# A minibinder for 3-dehydroquinate dehydratase, change by change

A tyrosine sits where a helix meets an exposed strand edge on 3-dehydroquinate dehydratase from Thermotoga maritima. With hydrophobic neighbors on one side and charged ones on the other, it is part of the site for a 63-residue minibinder.

Target: MKVLVVNGPNLNMLGKRDKNIYGNFSHEDLVKMIEDWGRKNGVEVEVFQSNHEGKILDRLHRLDFDGLVINPGAFTHYSYAIRDALEIVKVPKVEVHISNIHRREEFRRRSVTAEVCDGQISGLGVYGYLLALEYIKKKLEELT

Starting binder: QYPINVYLKLDDEDMELEILELALKEYIGEDETDEYMEEHPDEDKREALLYLAERHGINVNLQ

Backbone model:
Amino acid sequence: MKVLVVNGPNLNMLGKRDKNIYGNFSHEDLVKMIEDWGRKNGVEVEVFQSNHEGKILDRLHRLDFDGLVINPGAFTHYSYAIRDALEIVKVPKVEVHISNIHRREEFRRRSVTAEVCDGQISGLGVYGYLLALEYIKKKLEELT
Amino acid sequence: QYPINVYLKLDDEDMELEILELALKEYIGEDETDEYMEEHPDEDKREALLYLAERHGINVNLQ
């Protein structure tokens, strides 16, 4: 089974932003953590990051994965283009956020993209990615 | 020191609780989480997990 992890805008700069919100954990560290999880669990994983909405759409449109974890960054709050692409994706999918977006500015509490996902995990730091992967693995195992 | 604030919502309620339990094992510890659940086998699992989280300063929103 293959799970795609999509990281949206600015997540390539993880570890170089406000450490009180995001910690000292880099995007490279995140990729290694996800890849290590994949090896330990017998799951093929791919991490894709882009700051470009259209490239995220194009990657999702390949439909060559059995599950999806997505952190859309700021696109979370306003990208109906990504929302519509996520609706096309018919596999288990979970939205994640490193910080708890529901405790920040009011405009950041709205997610237009999570509405078409299986759910959202927010505020558990980078561990939220592993929790999303565990959910997806369990859902895929139910289908077999 | 500072409370951990978590939003966790998944369409599958049984899996939502399993994932919440995994999260608590990471932040509280596997042994303490397992011991608490074993000592309270008749409690509603959702209520037990939310109480355990609150006791450790983890505010969980499941809505």

All structures and binding effects here are predicted, not measured.

That tyrosine is the target's Y135, and the binder's L10, M15 and I19 gather around it. The binder's first strand pairs with the target's strand at Q120 and S122, while its first helix lies along the target's helix from Y127 to E142. Each trial alters the working design, the best binder so far.

## Trial 1: K9->R + M15->I

The short version for K9->R + M15->I: better predicted binding. Strand position 9 keeps its backbone hydrogen bond to the target's Q120. On the helix, I15 still rests against target Y135, K138 and K139, but no longer reaches E142. Nearby, binder L10 gains target I121, and binder D12 gains Y135. The compact isoleucine may allow a closer fit, though neither change is tested alone here. Both carry forward.

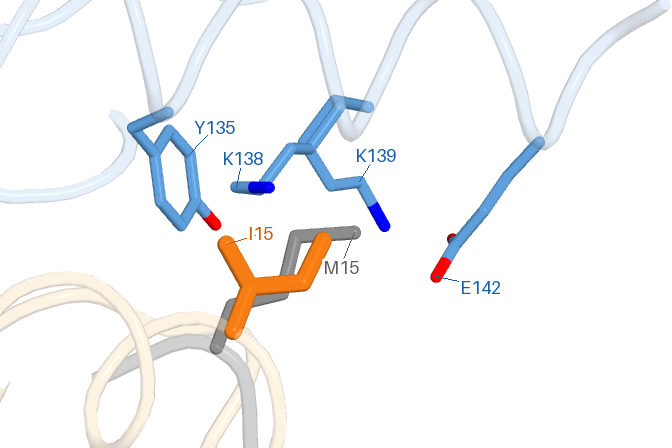
M15->I, with the old side chain gray, the new one orange, and target Y135, K138, K139 and E142 blue. Each close-up shows one of several predicted models, with close polar atoms joined by dashes; the discussion ignores those that don't recur across predictions.

## Trial 2: L8->I

In this model, L8->I appears to leave the binder slightly worse at binding. This strand residue adds target L124 to its contact with I121, but binder L10 loses I121 and D12 loses its backbone bond to Y135. Branching near the backbone may shift the strand a little. L8 stays.

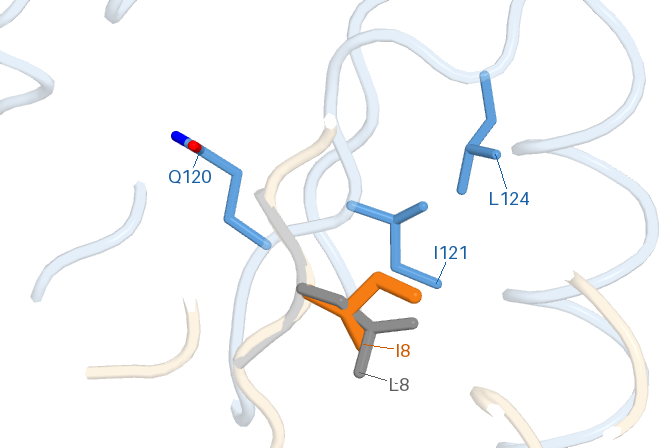
L8->I beside target Q120, I121 and L124.

## Trial 3: N5->S + Y7->F + L8->I

For N5->S + Y7->F + L8->I, we'd expect binding on par with the working design's. Along the strand, S5 still bonds to target N100, and position 8 trades target I121 for L124. F7 keeps the tyrosine's contacts with target H102, Q120 and S122, suggesting the hydroxyl is dispensable. None is kept.

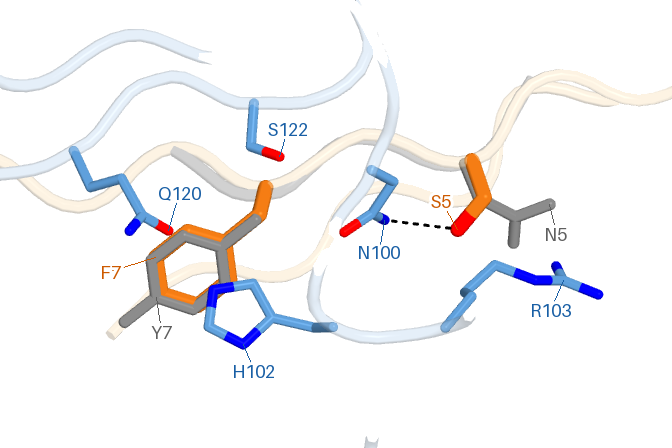
Y7->F and N5->S with target N100, H102, R103, Q120 and S122.

## Trial 4: I15->M + L22->N

I15->M + L22->N likely disfavors complex formation, and by a wide margin. Methionine reaches target E142 again, and the contacts that L10 and D12 gained in trial 1 disappear. On the helix, N22 hydrogen-bonds to target E134 where leucine lay against it. A polar bond competes with water and may poorly replace nonpolar surface. Both changes are dropped.

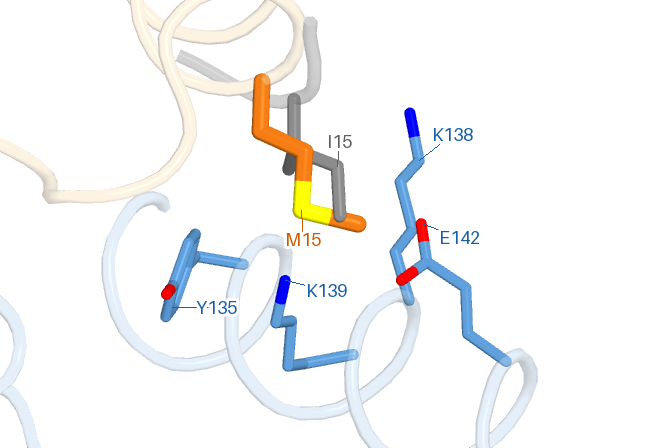
I15->M among target Y135, K138, K139 and E142.

## Trial 5: R9->N

The short version for R9->N: worse predicted binding. The backbone bond to target Q120 survives, while binder N5 loses its backbone bond to N100 and binder Y2 finds the target's Y22. Asparagine generally suits strands less well than arginine or lysine, which may explain the loss. R9 stays.

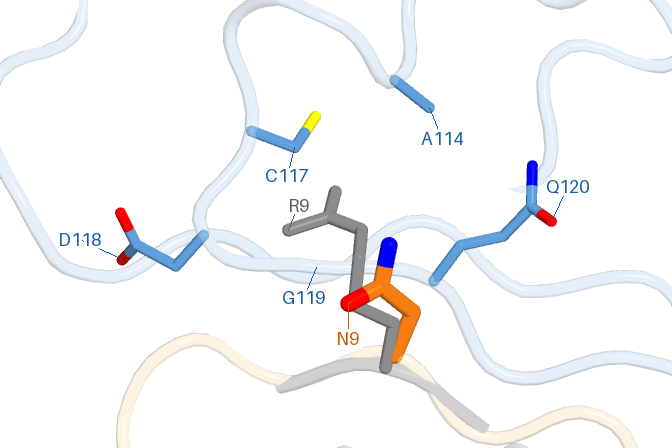
R9->N near target D118, G119 and Q120.

## Trial 6: L10->F + L22->R

As modelled, L10->F + L22->R makes a poorer binder. F10 keeps leucine's target partners V94, G119, I121 and Y135 and adds D118, while R22 forms a salt bridge with target E134. However, binder N5 and D11 lose backbone bonds at either end of the strand. Perhaps the larger ring pushes it out of place. Neither change is kept.

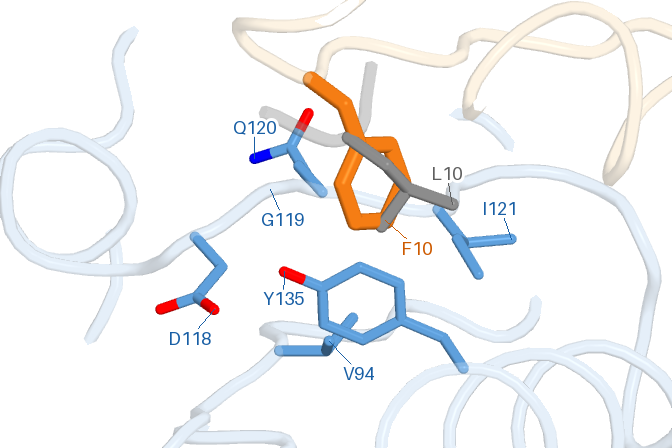
L10->F with target V94, D118, G119, I121 and Y135.

## Trial 7: D11->Q

With D11->Q, we'd expect binding to stay about level. This loop position has a backbone bond to target D118, and aspartate puts two negative charges close together. Glutamine removes that pairing and adds a hydrogen bond, apparently to little effect. D11 remains.

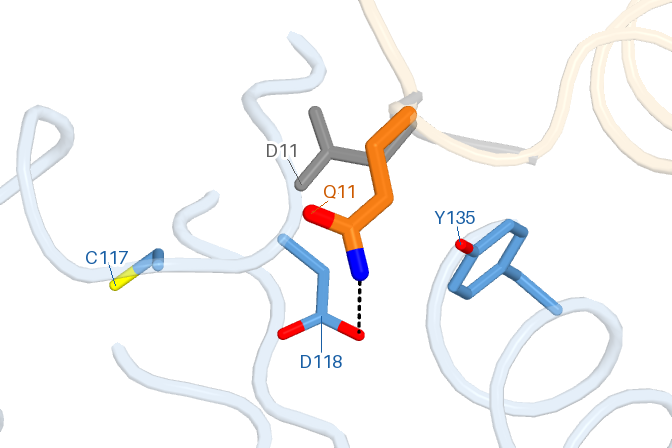
D11->Q beside target C117, D118 and Y135.

## Trial 8: D11->K

D11->K likely favors complex formation. Lysine keeps the backbone bond and packing with target D118. Since neutral glutamine makes no clear difference, the gain plausibly comes from a positive charge near that acid, although no salt bridge appears. K11 joins the working design.

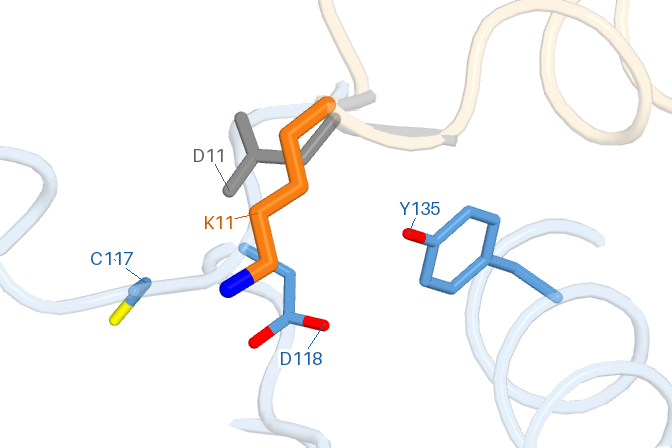
D11->K beside target C117, D118 and Y135.

## Trial 9: Y7->L + I19->F + E26->Y

In short, Y7->L + I19->F + E26->Y is expected to weaken binding. L7 loses the ring's contact with target H102. F19 brings more bulk against the same target L131, E134 and Y135, Y26 adds target L124, and binder D12 slips off Y135. Either the missing ring or crowding could be responsible. All are dropped.

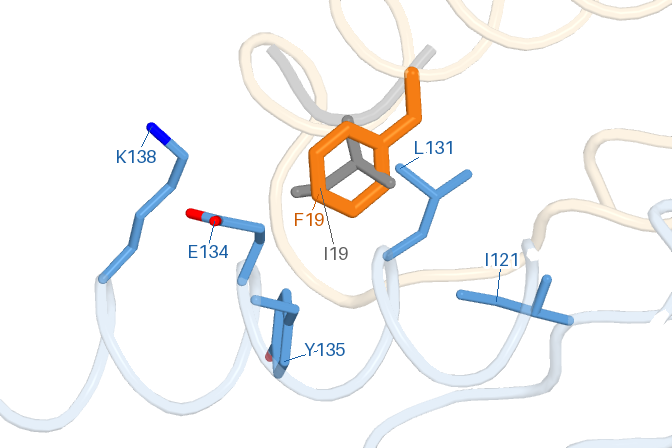
I19->F with target I121, L131, E134, Y135 and K138.

## Trial 10: L20->A + E35->R + P41->A

In this model, L20->A + E35->R + P41->A appears to leave the binder worse at binding. These positions, in the first helix, second helix and a loop, have no lasting target contact before or after. Losing leucine's bulk or proline's rigidity might unsettle the binder's own fold. None carries forward.

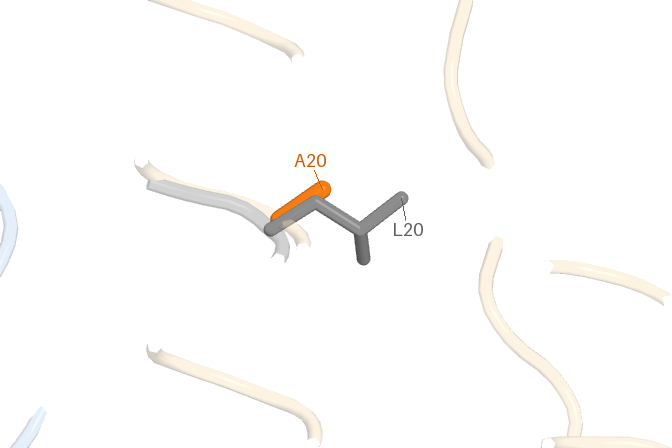
L20->A, with no target residue near enough to draw.

## Trial 11: K11->D + I15->M + E26->K

For K11->D + I15->M + E26->K, we'd expect weaker binding than the working design's. An acid returns beside target D118, and M15 again coincides with binder L10 losing I121 and D12 losing Y135. K26 still touches target Y127. Earlier trials make the two reversions the likelier causes. The set is discarded.

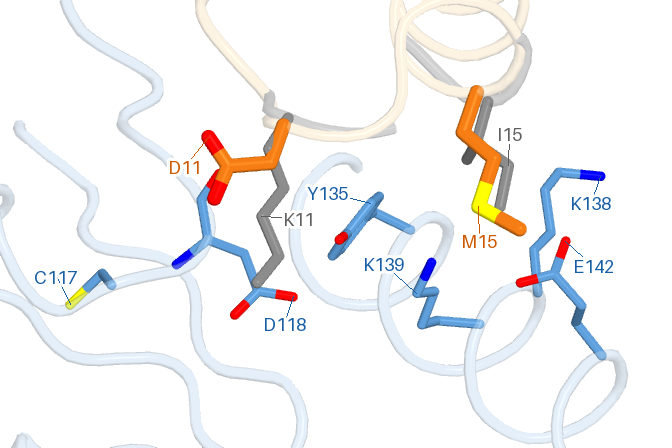
I15->M and K11->D with target D118, Y135, K138, K139 and E142.

## Trial 12: E16->R

E16->R likely disfavors complex formation. Neither side chain steadily touches the target from this helix position, and the scattered contact shifts elsewhere offer no clear explanation. Extra positive charge evidently doesn't help everywhere. E16 stays.

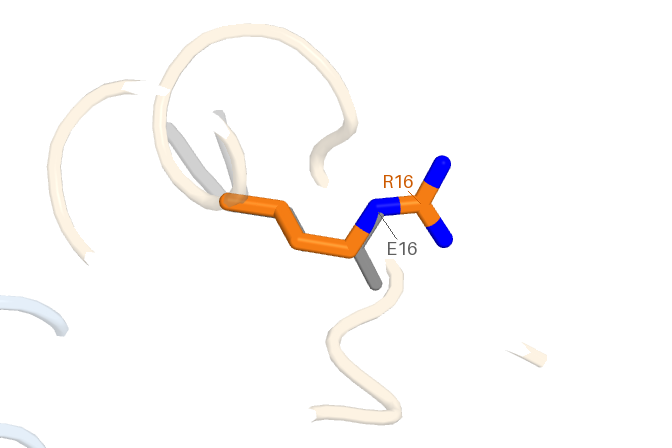
E16->R, with no target residue in drawing range.

## Trial 13: E26->R + K45->R + Y51->E

The short version for E26->R + K45->R + Y51->E: better predicted binding. R26 lies against target Y127 as glutamate did, and binder A23 gains target L124. Positions 45 and 51, on the third helix, stay off the interface. Arginine often sits well on aromatic rings, but the credit can't be divided. All three carry forward.

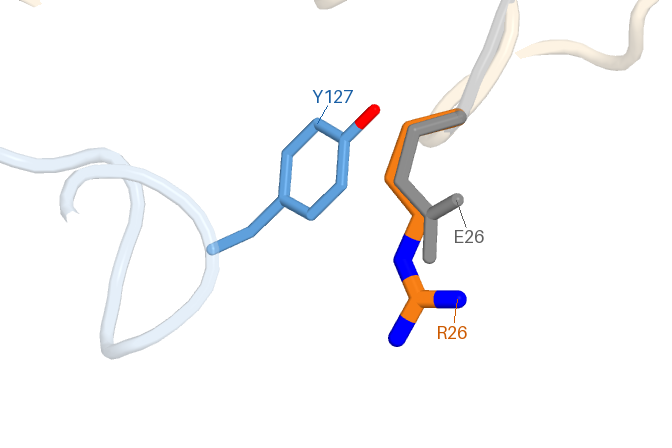
E26->R next to target Y127.

## Trial 14: D14->E + E18->D + E47->A

As modelled, D14->E + E18->D + E47->A leaves binding no better or worse. The shorter D18 preserves the helix's salt bridge with target K138, so either acid seems to serve. Positions 14 and 47 make no regular target contact. The working design stands.

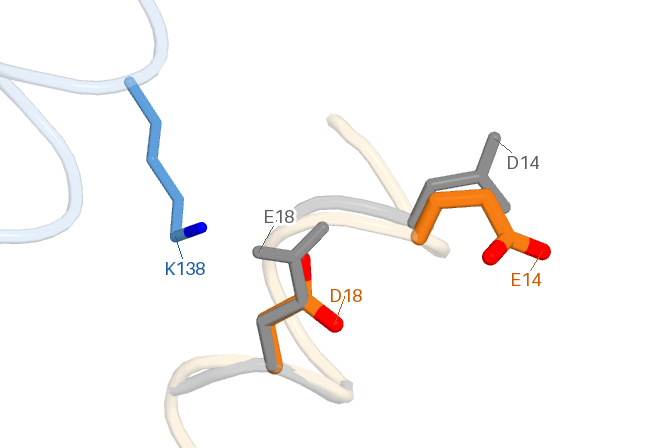
E18->D and D14->E with target K138.

## Trial 15: R9->Q + D12->W + I19->E

For R9->Q + D12->W + I19->E, we'd expect far weaker binding. The binder can no longer be placed reliably, so only the old contacts offer clues. W12 cannot keep aspartate's salt bridge with target K139, and E19 would put an acid against the target's hydrophobic L131 and acidic E134. Nothing is kept.

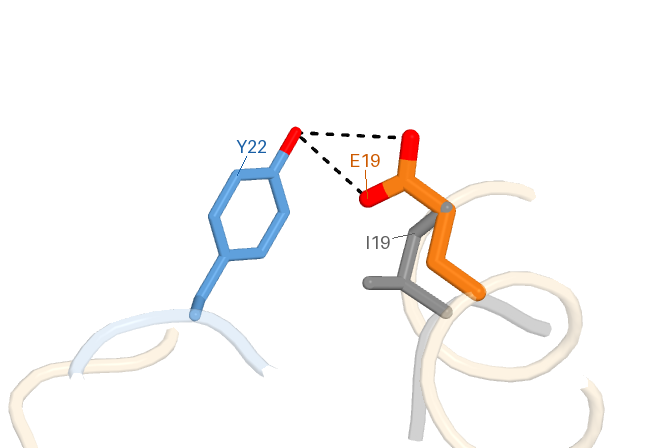
I19->E near the target's Y22, with the old binder laid onto the new pose.

## Trial 16: N5->S + N61->V

N5->S + N61->V likely works against complex formation. S5 hydrogen-bonds to target N100, but gives up asparagine's backbone bond there and its contact with target R103. Loop position 61 is off the interface. Because S5 also appears in neutral trial 3, the cause is uncertain. Both are dropped.

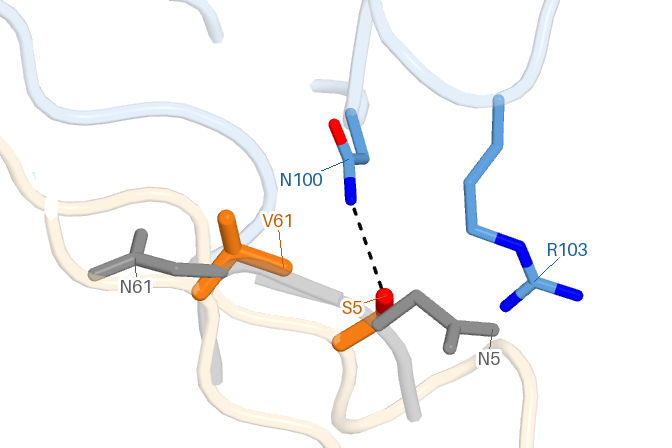
N5->S and N61->V with target N100 and R103.

## Trial 17: V6->F

In brief, V6->F is predicted to improve binding slightly. Valine touches target L124, while phenylalanine also covers G123, whose lack of a side chain may leave room for a ring. Binder N5 and Y27 lose some contacts, perhaps limiting the gain. F6 is kept.

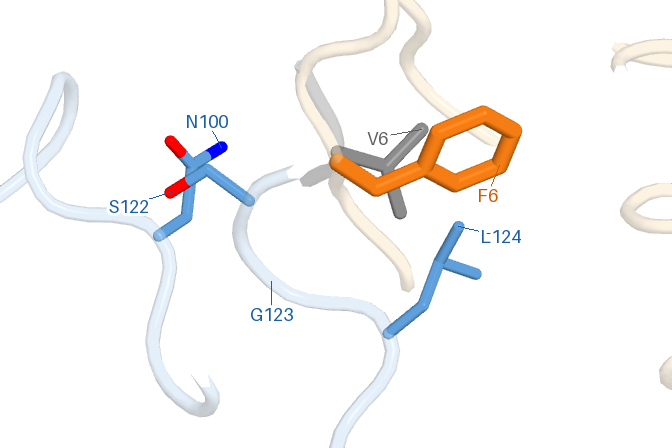
V6->F with target N100, S122, G123 and L124.

## The final design

The best design carries V6->F + K9->R + D11->K + M15->I + E26->R + K45->R + Y51->E. It is predicted to bind far better than the start, with a confidently modelled interface.

Final binder: QYPINFYLRLKDEDIELEILELALKRYIGEDETDEYMEEHPDEDRREALLELAERHGINVNLQ

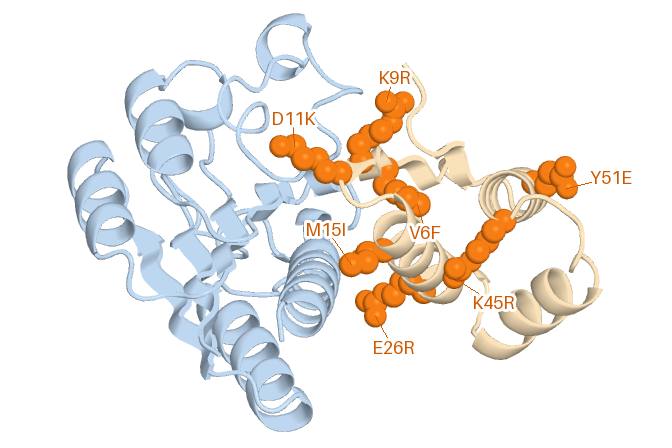
The final complex, with the target pale blue, the binder pale orange and changed side chains as orange spheres.

## What this target wants

The predictions favor a binder strand and adjoining loop whose backbone at positions 7, 9 and 11 pairs with target S122, Q120 and D118. Single changes support phenylalanine at 6 and leucine at 8, both slightly, along with arginine over asparagine at 9 and lysine at 11.

Grouped changes give softer evidence for the rest. They point to an aromatic ring at 7 against target H102, and medium-sized aliphatic side chains at 10, 15, 19 and 22 around target Y135 and L131. At the rim, acids at 12 and 18 meet target K139 and K138, and arginine at 26 rests on target Y127.

The modelled results caution against bulky rings at 10, 12 or 19, an acid at 19, and polar replacements at 22. Added contacts alone don't ensure better predicted binding, and changes away from the interface can still weaken it.